Antibody mutations against a cyanobacterial TPR protein

The starting antibody Fv covers a largely helical surface of a TPR repeat-containing protein from Oscillatoriales, where aromatic and aliphatic side chains flank a patch of acids and amides. Every structure and binding outcome here comes from a computer prediction, and none has been measured.

Target sequence: MLSSRRSQKKKVASKTDPISHYRHLLQASPNNPDLHQELGQLLHSQGQTQLAIAHYQKAIDLQPGPVHLWFYRNLGEAMVTDEHSRRP

Starting antibody: VH: EVQLVESGGGLVQPGGSLRLSCAASGYEFRYSYAHWVRQAPGKGLEWIGGIRPLIDQTIFSPKFKGRFTISADTSKNTAYLQMNSLRAEDTAVYYCARYDPSDSNIYWGQGTLVTVSS VL: DIQMTQSPSSLSASVGDRVTITCRASSSDIYGAVHWYQQKPGKAPKLLIYSDTNLQSGVPSRFSGSRSGTDFTLTISSLQPEDFATYYCQQSYGYLSPWTFGQGTKVEIK

Numbering runs sequentially along each chain, not by an antibody scheme. Initially, the heavy-chain loops cover target P18, H21, Y22 and L42 and hydrogen-bond to E38, while the light-chain loops lie against target H68, W70 and F71. Each candidate is made from the best design so far, called the baseline, and compared with it.

1. Q: What follows from heavy-chain A to M at position 34 and light-chain G to D at position 94?
A: Predicted binding is improved, and both mutations enter the baseline. Heavy-chain position 34 has no lasting target contact either way. In CDR-L3, the glycine only grazes target D34 and E38, whereas the aspartate hydrogen-bonds to target Q37, despite the like charge of D34 nearby. The antibody shifts, bringing light-chain Y31 against target H68 and F71. These contacts may help, though neither mutation is tested alone.

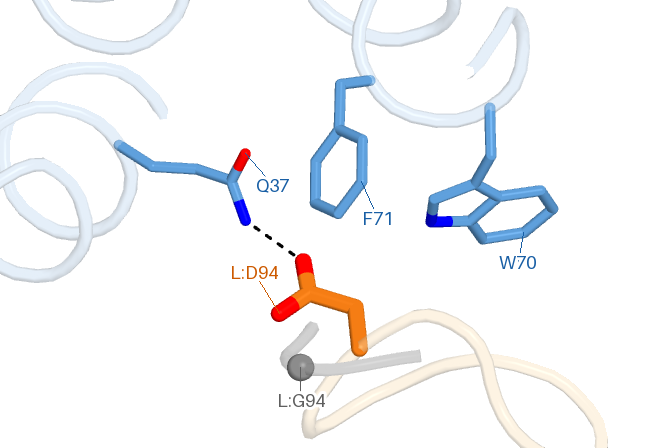
Light-chain G to D at position 94 near target Q37, W70 and F71, with the old residue gray, the new one orange and the target blue. Throughout, dashed lines are the polar contacts of just the one model drawn; the text follows the consensus of the predictions, so the two can differ.

2. Q: How does heavy-chain R to F at position 52 fare with light-chain Y to L at position 31 and P to A at position 98?
A: The calculation strongly disfavors them and finds no reliable placement. In the baseline, heavy-chain R52 hydrogen-bonds to target Y22, Q41 and the E38 backbone, which a phenylalanine ring cannot do. Light-chain Y31 rests on target H68 and F71, and light-chain P98 on target W70, so lost packing could also contribute.

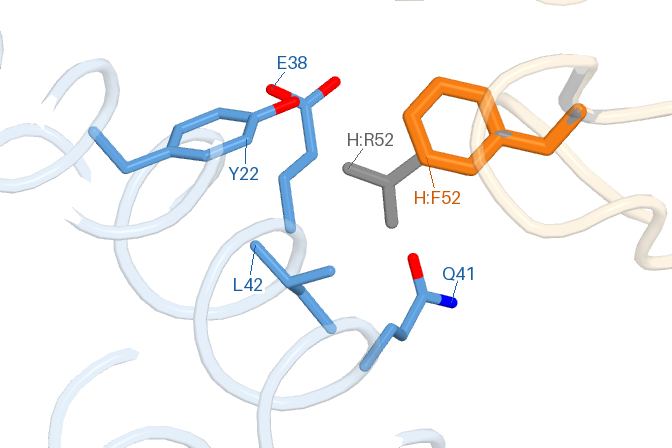
Heavy-chain R to F at position 52, overlaid on the baseline near target Y22, E38, Q41 and L42.

3. Q: What about light-chain G to A at position 32, S to Y at position 92 and Y to D at position 93?
A: Predicted affinity increases, and all three are kept. Position 93 trades packing against target H68 and W70 for a salt bridge and a backbone hydrogen bond to target R73. The new Y92 brushes target W70, while A32 has no stable contact. The antibody resettles with light-chain Y31 against target L69, W70 and R73, giving up some heavy-chain packing. Pairing an acid with arginine is a plausible, though not isolated, benefit.

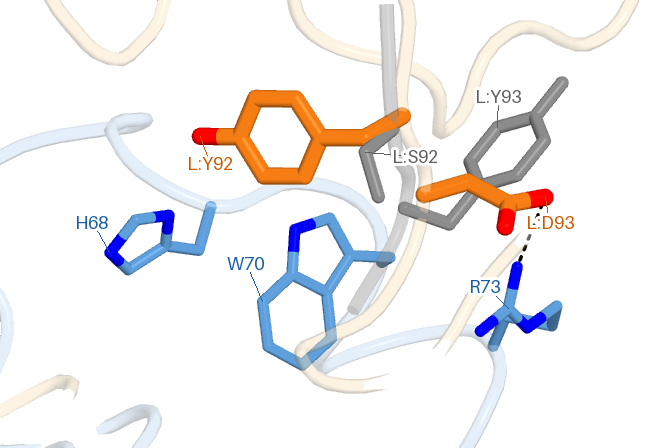
Light-chain Y to D at position 93 and S to Y at position 92, near target H68, W70 and R73.

4. Q: What comes of light-chain D to P at position 93 and D to N at position 94?
A: Predicted binding is greatly reduced. Both baseline aspartates form salt bridges with target R73. Proline, lacking a charge and a backbone NH, holds no contact, and the asparagine turns to target D34. Light-chain Y31 also loses its packing as the pose moves, suggesting that the acids help anchor this region.

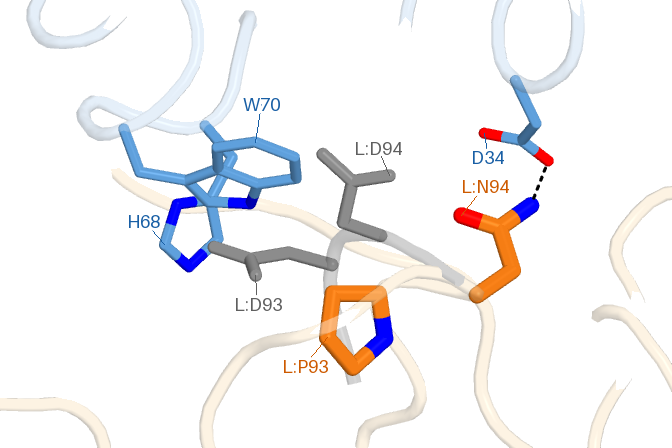
Light-chain D to P at position 93 and D to N at position 94, near target D34, H68 and W70.

5. Q: How do heavy-chain Y to F at position 31 and light-chain S to K at position 51 compare?
A: The candidate is far inferior by the score. The phenylalanine keeps the tyrosine's contact with target H21 and adds T16, P18 and Y22. The lysine, replacing a serine that skims target H68, pairs with target D34 and lies against W70. However, the antibody moves, and light-chain D93 and D94 lose bonds to target R73, which may outweigh the gains.

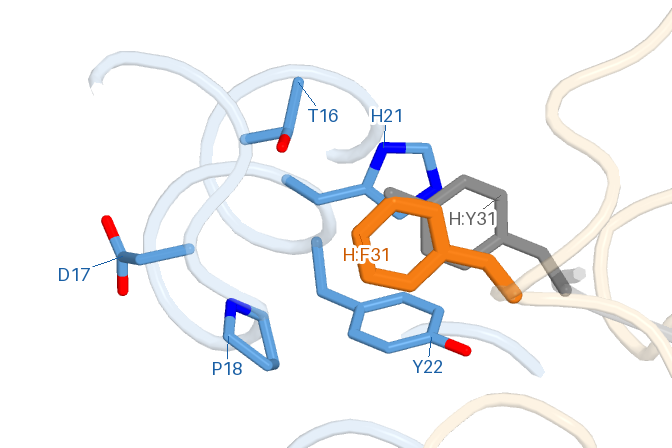
Heavy-chain Y to F at position 31, near target T16, P18, H21 and Y22.

6. Q: What is the effect of light-chain D to F at position 93 and Y to W at position 95?
A: Predicted affinity decreases sharply, leaving the pose uncertain. Phenylalanine cannot form the salt bridge to target R73. The original Y95 hydrogen-bonds to target D34 and fits against Q37, E38 and W70, a site that may not suit the larger tryptophan.

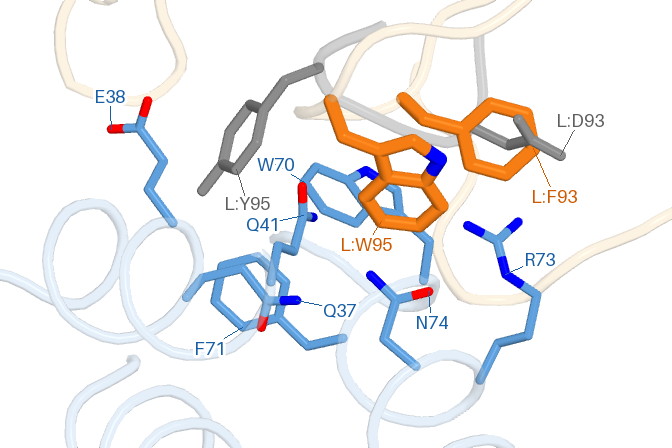
Light-chain D to F at position 93 and Y to W at position 95, overlaid on the baseline near target Q37, E38, W70 and R73.

7. Q: What happens with heavy-chain Y to K at position 33 and light-chain S to A at position 51?
A: The pair is heavily disfavored by the calculation, with no dependable complex. The tyrosine hydrogen-bonds to target E38, while the serine hardly reaches target H68. Lysine could complement glutamate in principle, but a rigid ring may position its donor better.

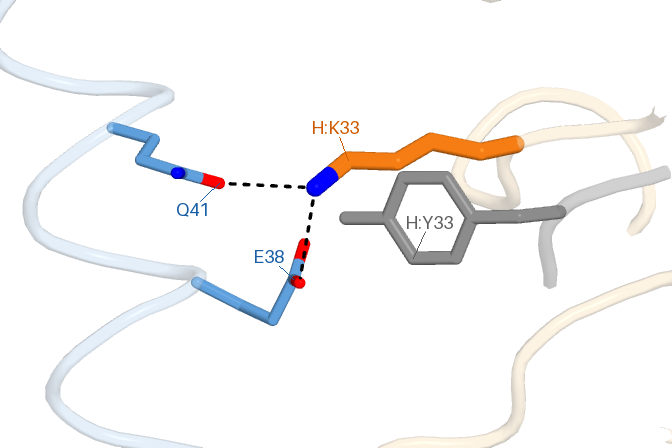
Heavy-chain Y to K at position 33, near target E38 and Q41.

8. Q: And heavy-chain Y to Q at position 31 with light-chain Y to S at position 31?
A: Predicted binding is much reduced, and no clear pose emerges. The heavy-chain ring covers target H21, and the light-chain ring covers target L69, W70 and R73. Smaller polar side chains probably cannot replace that surface.

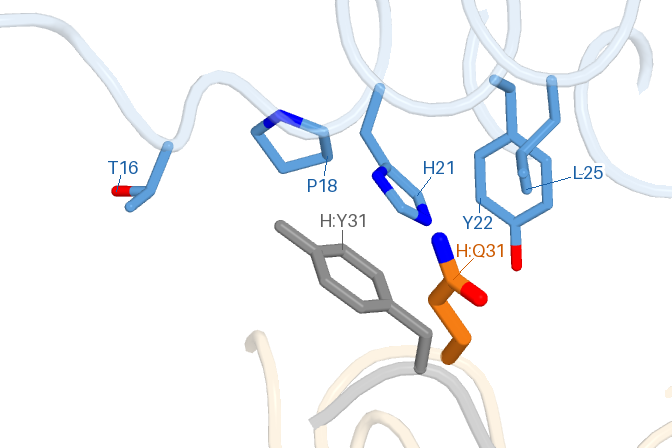
Heavy-chain Y to Q at position 31, overlaid on the baseline near target P18, H21 and Y22.

9. Q: What results from heavy-chain Y to F at position 99 and light-chain N to T at position 54?
A: This candidate is superior by the score and becomes the baseline. Neither position, in CDR-H3 and CDR-L2 respectively, holds a target contact before or after. Elsewhere, light-chain S51 gains a hydrogen bond to target H68, and light-chain Y92 settles against target W70, so the effect is presumably indirect.

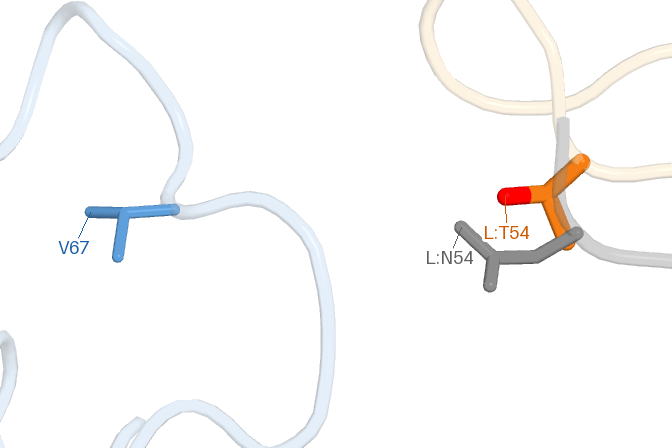
Light-chain N to T at position 54, near target V67.

10. Q: How do heavy-chain R to E at position 30 and Q to E at position 57 fare with light-chain P to G at position 98?
A: Predicted affinity decreases greatly. The old residues make little or no contact. Now heavy-chain E30 hydrogen-bonds to target S14, heavy-chain E57 pairs with target R6, and the glycine grazes target S4. The accompanying shift breaks the hydrogen bonds from light-chain Y31 and D94 to target W70 and N74, apparently a poor exchange.

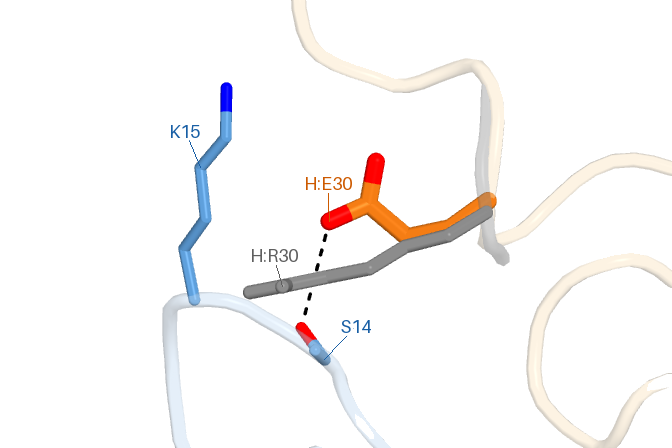
Heavy-chain R to E at position 30, near target S14 and K15.

11. Q: What about heavy-chain L to V at position 54 and light-chain Y to P at position 95?
A: By the score, the result is far inferior. The shorter valine retains target P18 but loses Y22. The proline retains target W70 but loses the tyrosine's contacts with D34, Q37 and E38. The pose shifts, and reduced reach at either site could be responsible.

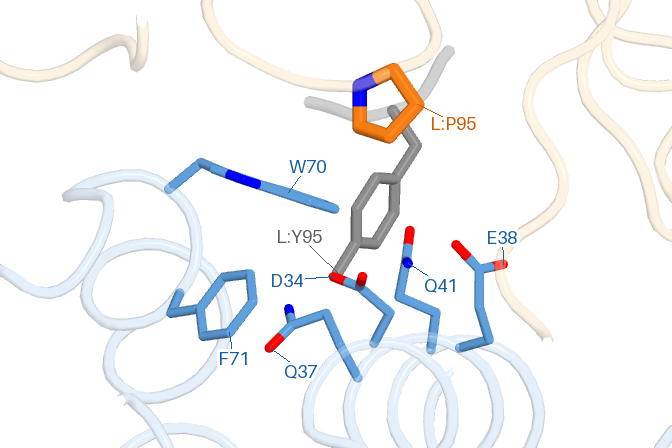
Light-chain Y to P at position 95, near target D34, Q37, E38 and W70.

12. Q: What follows from heavy-chain P to V at position 53 and Q to E at position 57?
A: Predicted binding is reduced. Neither CDR-H2 position engages the target steadily in either form, so direct contacts offer no explanation. Replacing proline may alter the loop, and the shifted pose lacks the hydrogen bond between light-chain D94 and target N74.

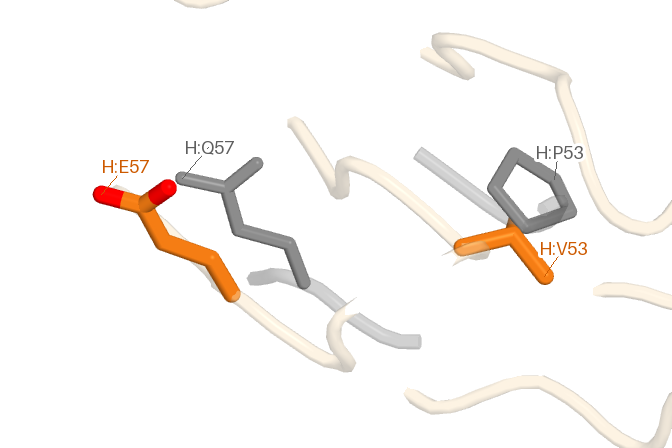
Heavy-chain P to V at position 53 and Q to E at position 57, with no target residue close enough to draw.

13. Q: How do heavy-chain Y to N at position 33 and light-chain Y to H at position 92 compare?
A: The calculation strongly disfavors them and cannot place the antibody with confidence. Asparagine may be too short to keep the hydrogen bond to target E38, and histidine offers less surface than tyrosine to target W70.

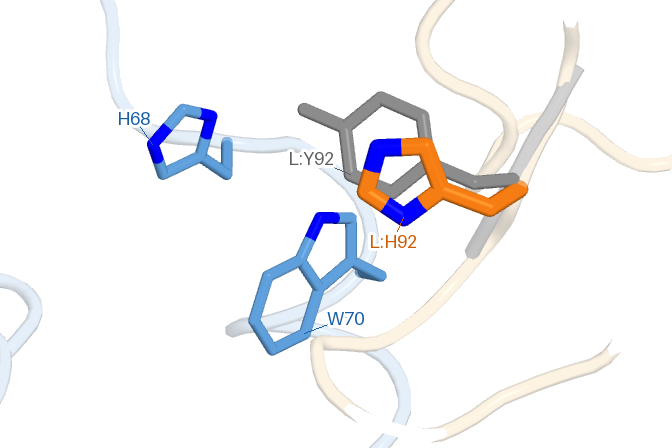
Light-chain Y to H at position 92, overlaid on the baseline near target H68 and W70.

14. Q: What happens with heavy-chain Q to E at position 57 and light-chain P to G at position 98?
A: Predicted affinity decreases steeply, with no trustworthy pose. Neither original residue has a stable contact to lose. Glycine might loosen CDR-L3, but the glutamate also appears only in disfavored candidates, so the cause is unresolved.

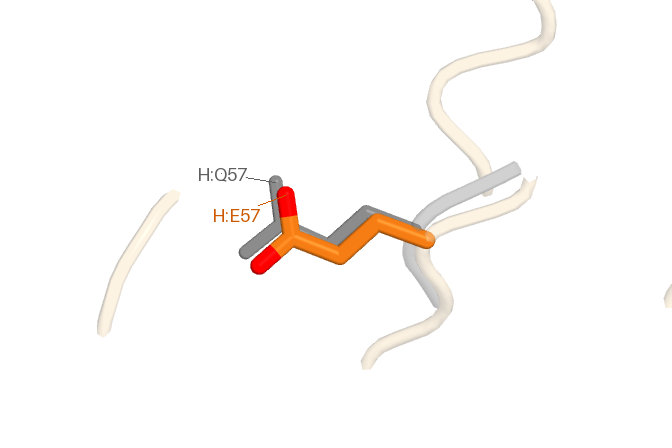
Heavy-chain Q to E at position 57, overlaid on the baseline with no target residue nearby.

15. Q: What comes of heavy-chain I to L at position 55 with light-chain Y to R at position 92 and D to N at position 94?
A: Predicted binding is greatly reduced. The leucine only skims target L42, where isoleucine packs, and the arginine loses the tyrosine's contact with target W70. In the altered pose, the asparagine still touches target W70 but lacks the aspartate's bonds to Q41, N74 and R73. Any of these losses could matter.

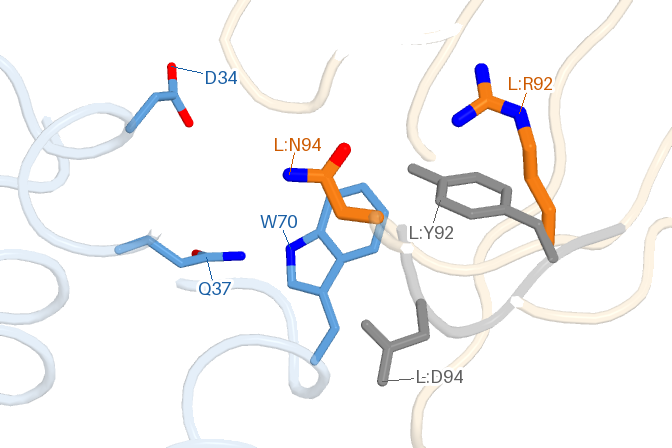
Light-chain Y to R at position 92 and D to N at position 94, near target D34, Q37 and W70.

The best design is candidate 9, which also carries the mutations of candidates 1 and 3. It is far superior to the start by the score, and its interface is predicted with moderate confidence.

Final antibody: VH: EVQLVESGGGLVQPGGSLRLSCAASGYEFRYSYMHWVRQAPGKGLEWIGGIRPLIDQTIFSPKFKGRFTISADTSKNTAYLQMNSLRAEDTAVYYCARFDPSDSNIYWGQGTLVTVSS VL: DIQMTQSPSSLSASVGDRVTITCRASSSDIYAAVHWYQQKPGKAPKLLIYSDTTLQSGVPSRFSGSRSGTDFTLTISSLQPEDFATYYCQQYDDYLSPWTFGQGTKVEIK

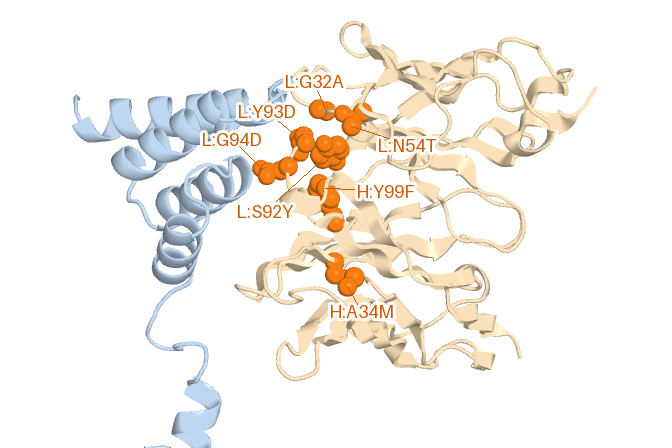
The final complex, with the target pale blue, the antibody pale orange and the mutated side chains as orange spheres.

Because the mutations come in groups, preferences at single positions are inferences. The predictions favor acids at light-chain positions 93 and 94, facing target R73, and tyrosines at light-chain positions 31, 92 and 95 around target W70, the last also bonding to target D34. They favor long hydrogen-bond donors, heavy-chain Y33 and R52, for target E38 and Y22. Heavy-chain Y31 supplies a ring against target H21, and heavy-chain L54 and I55 give aliphatic cover to target P18, Y22 and L42. The predictions disfavor neutralizing the acids, shrinking the contacting side chains, replacing heavy-chain P53 or light-chain P98, and gaining contacts elsewhere at the expense of those around target W70, R73 and N74.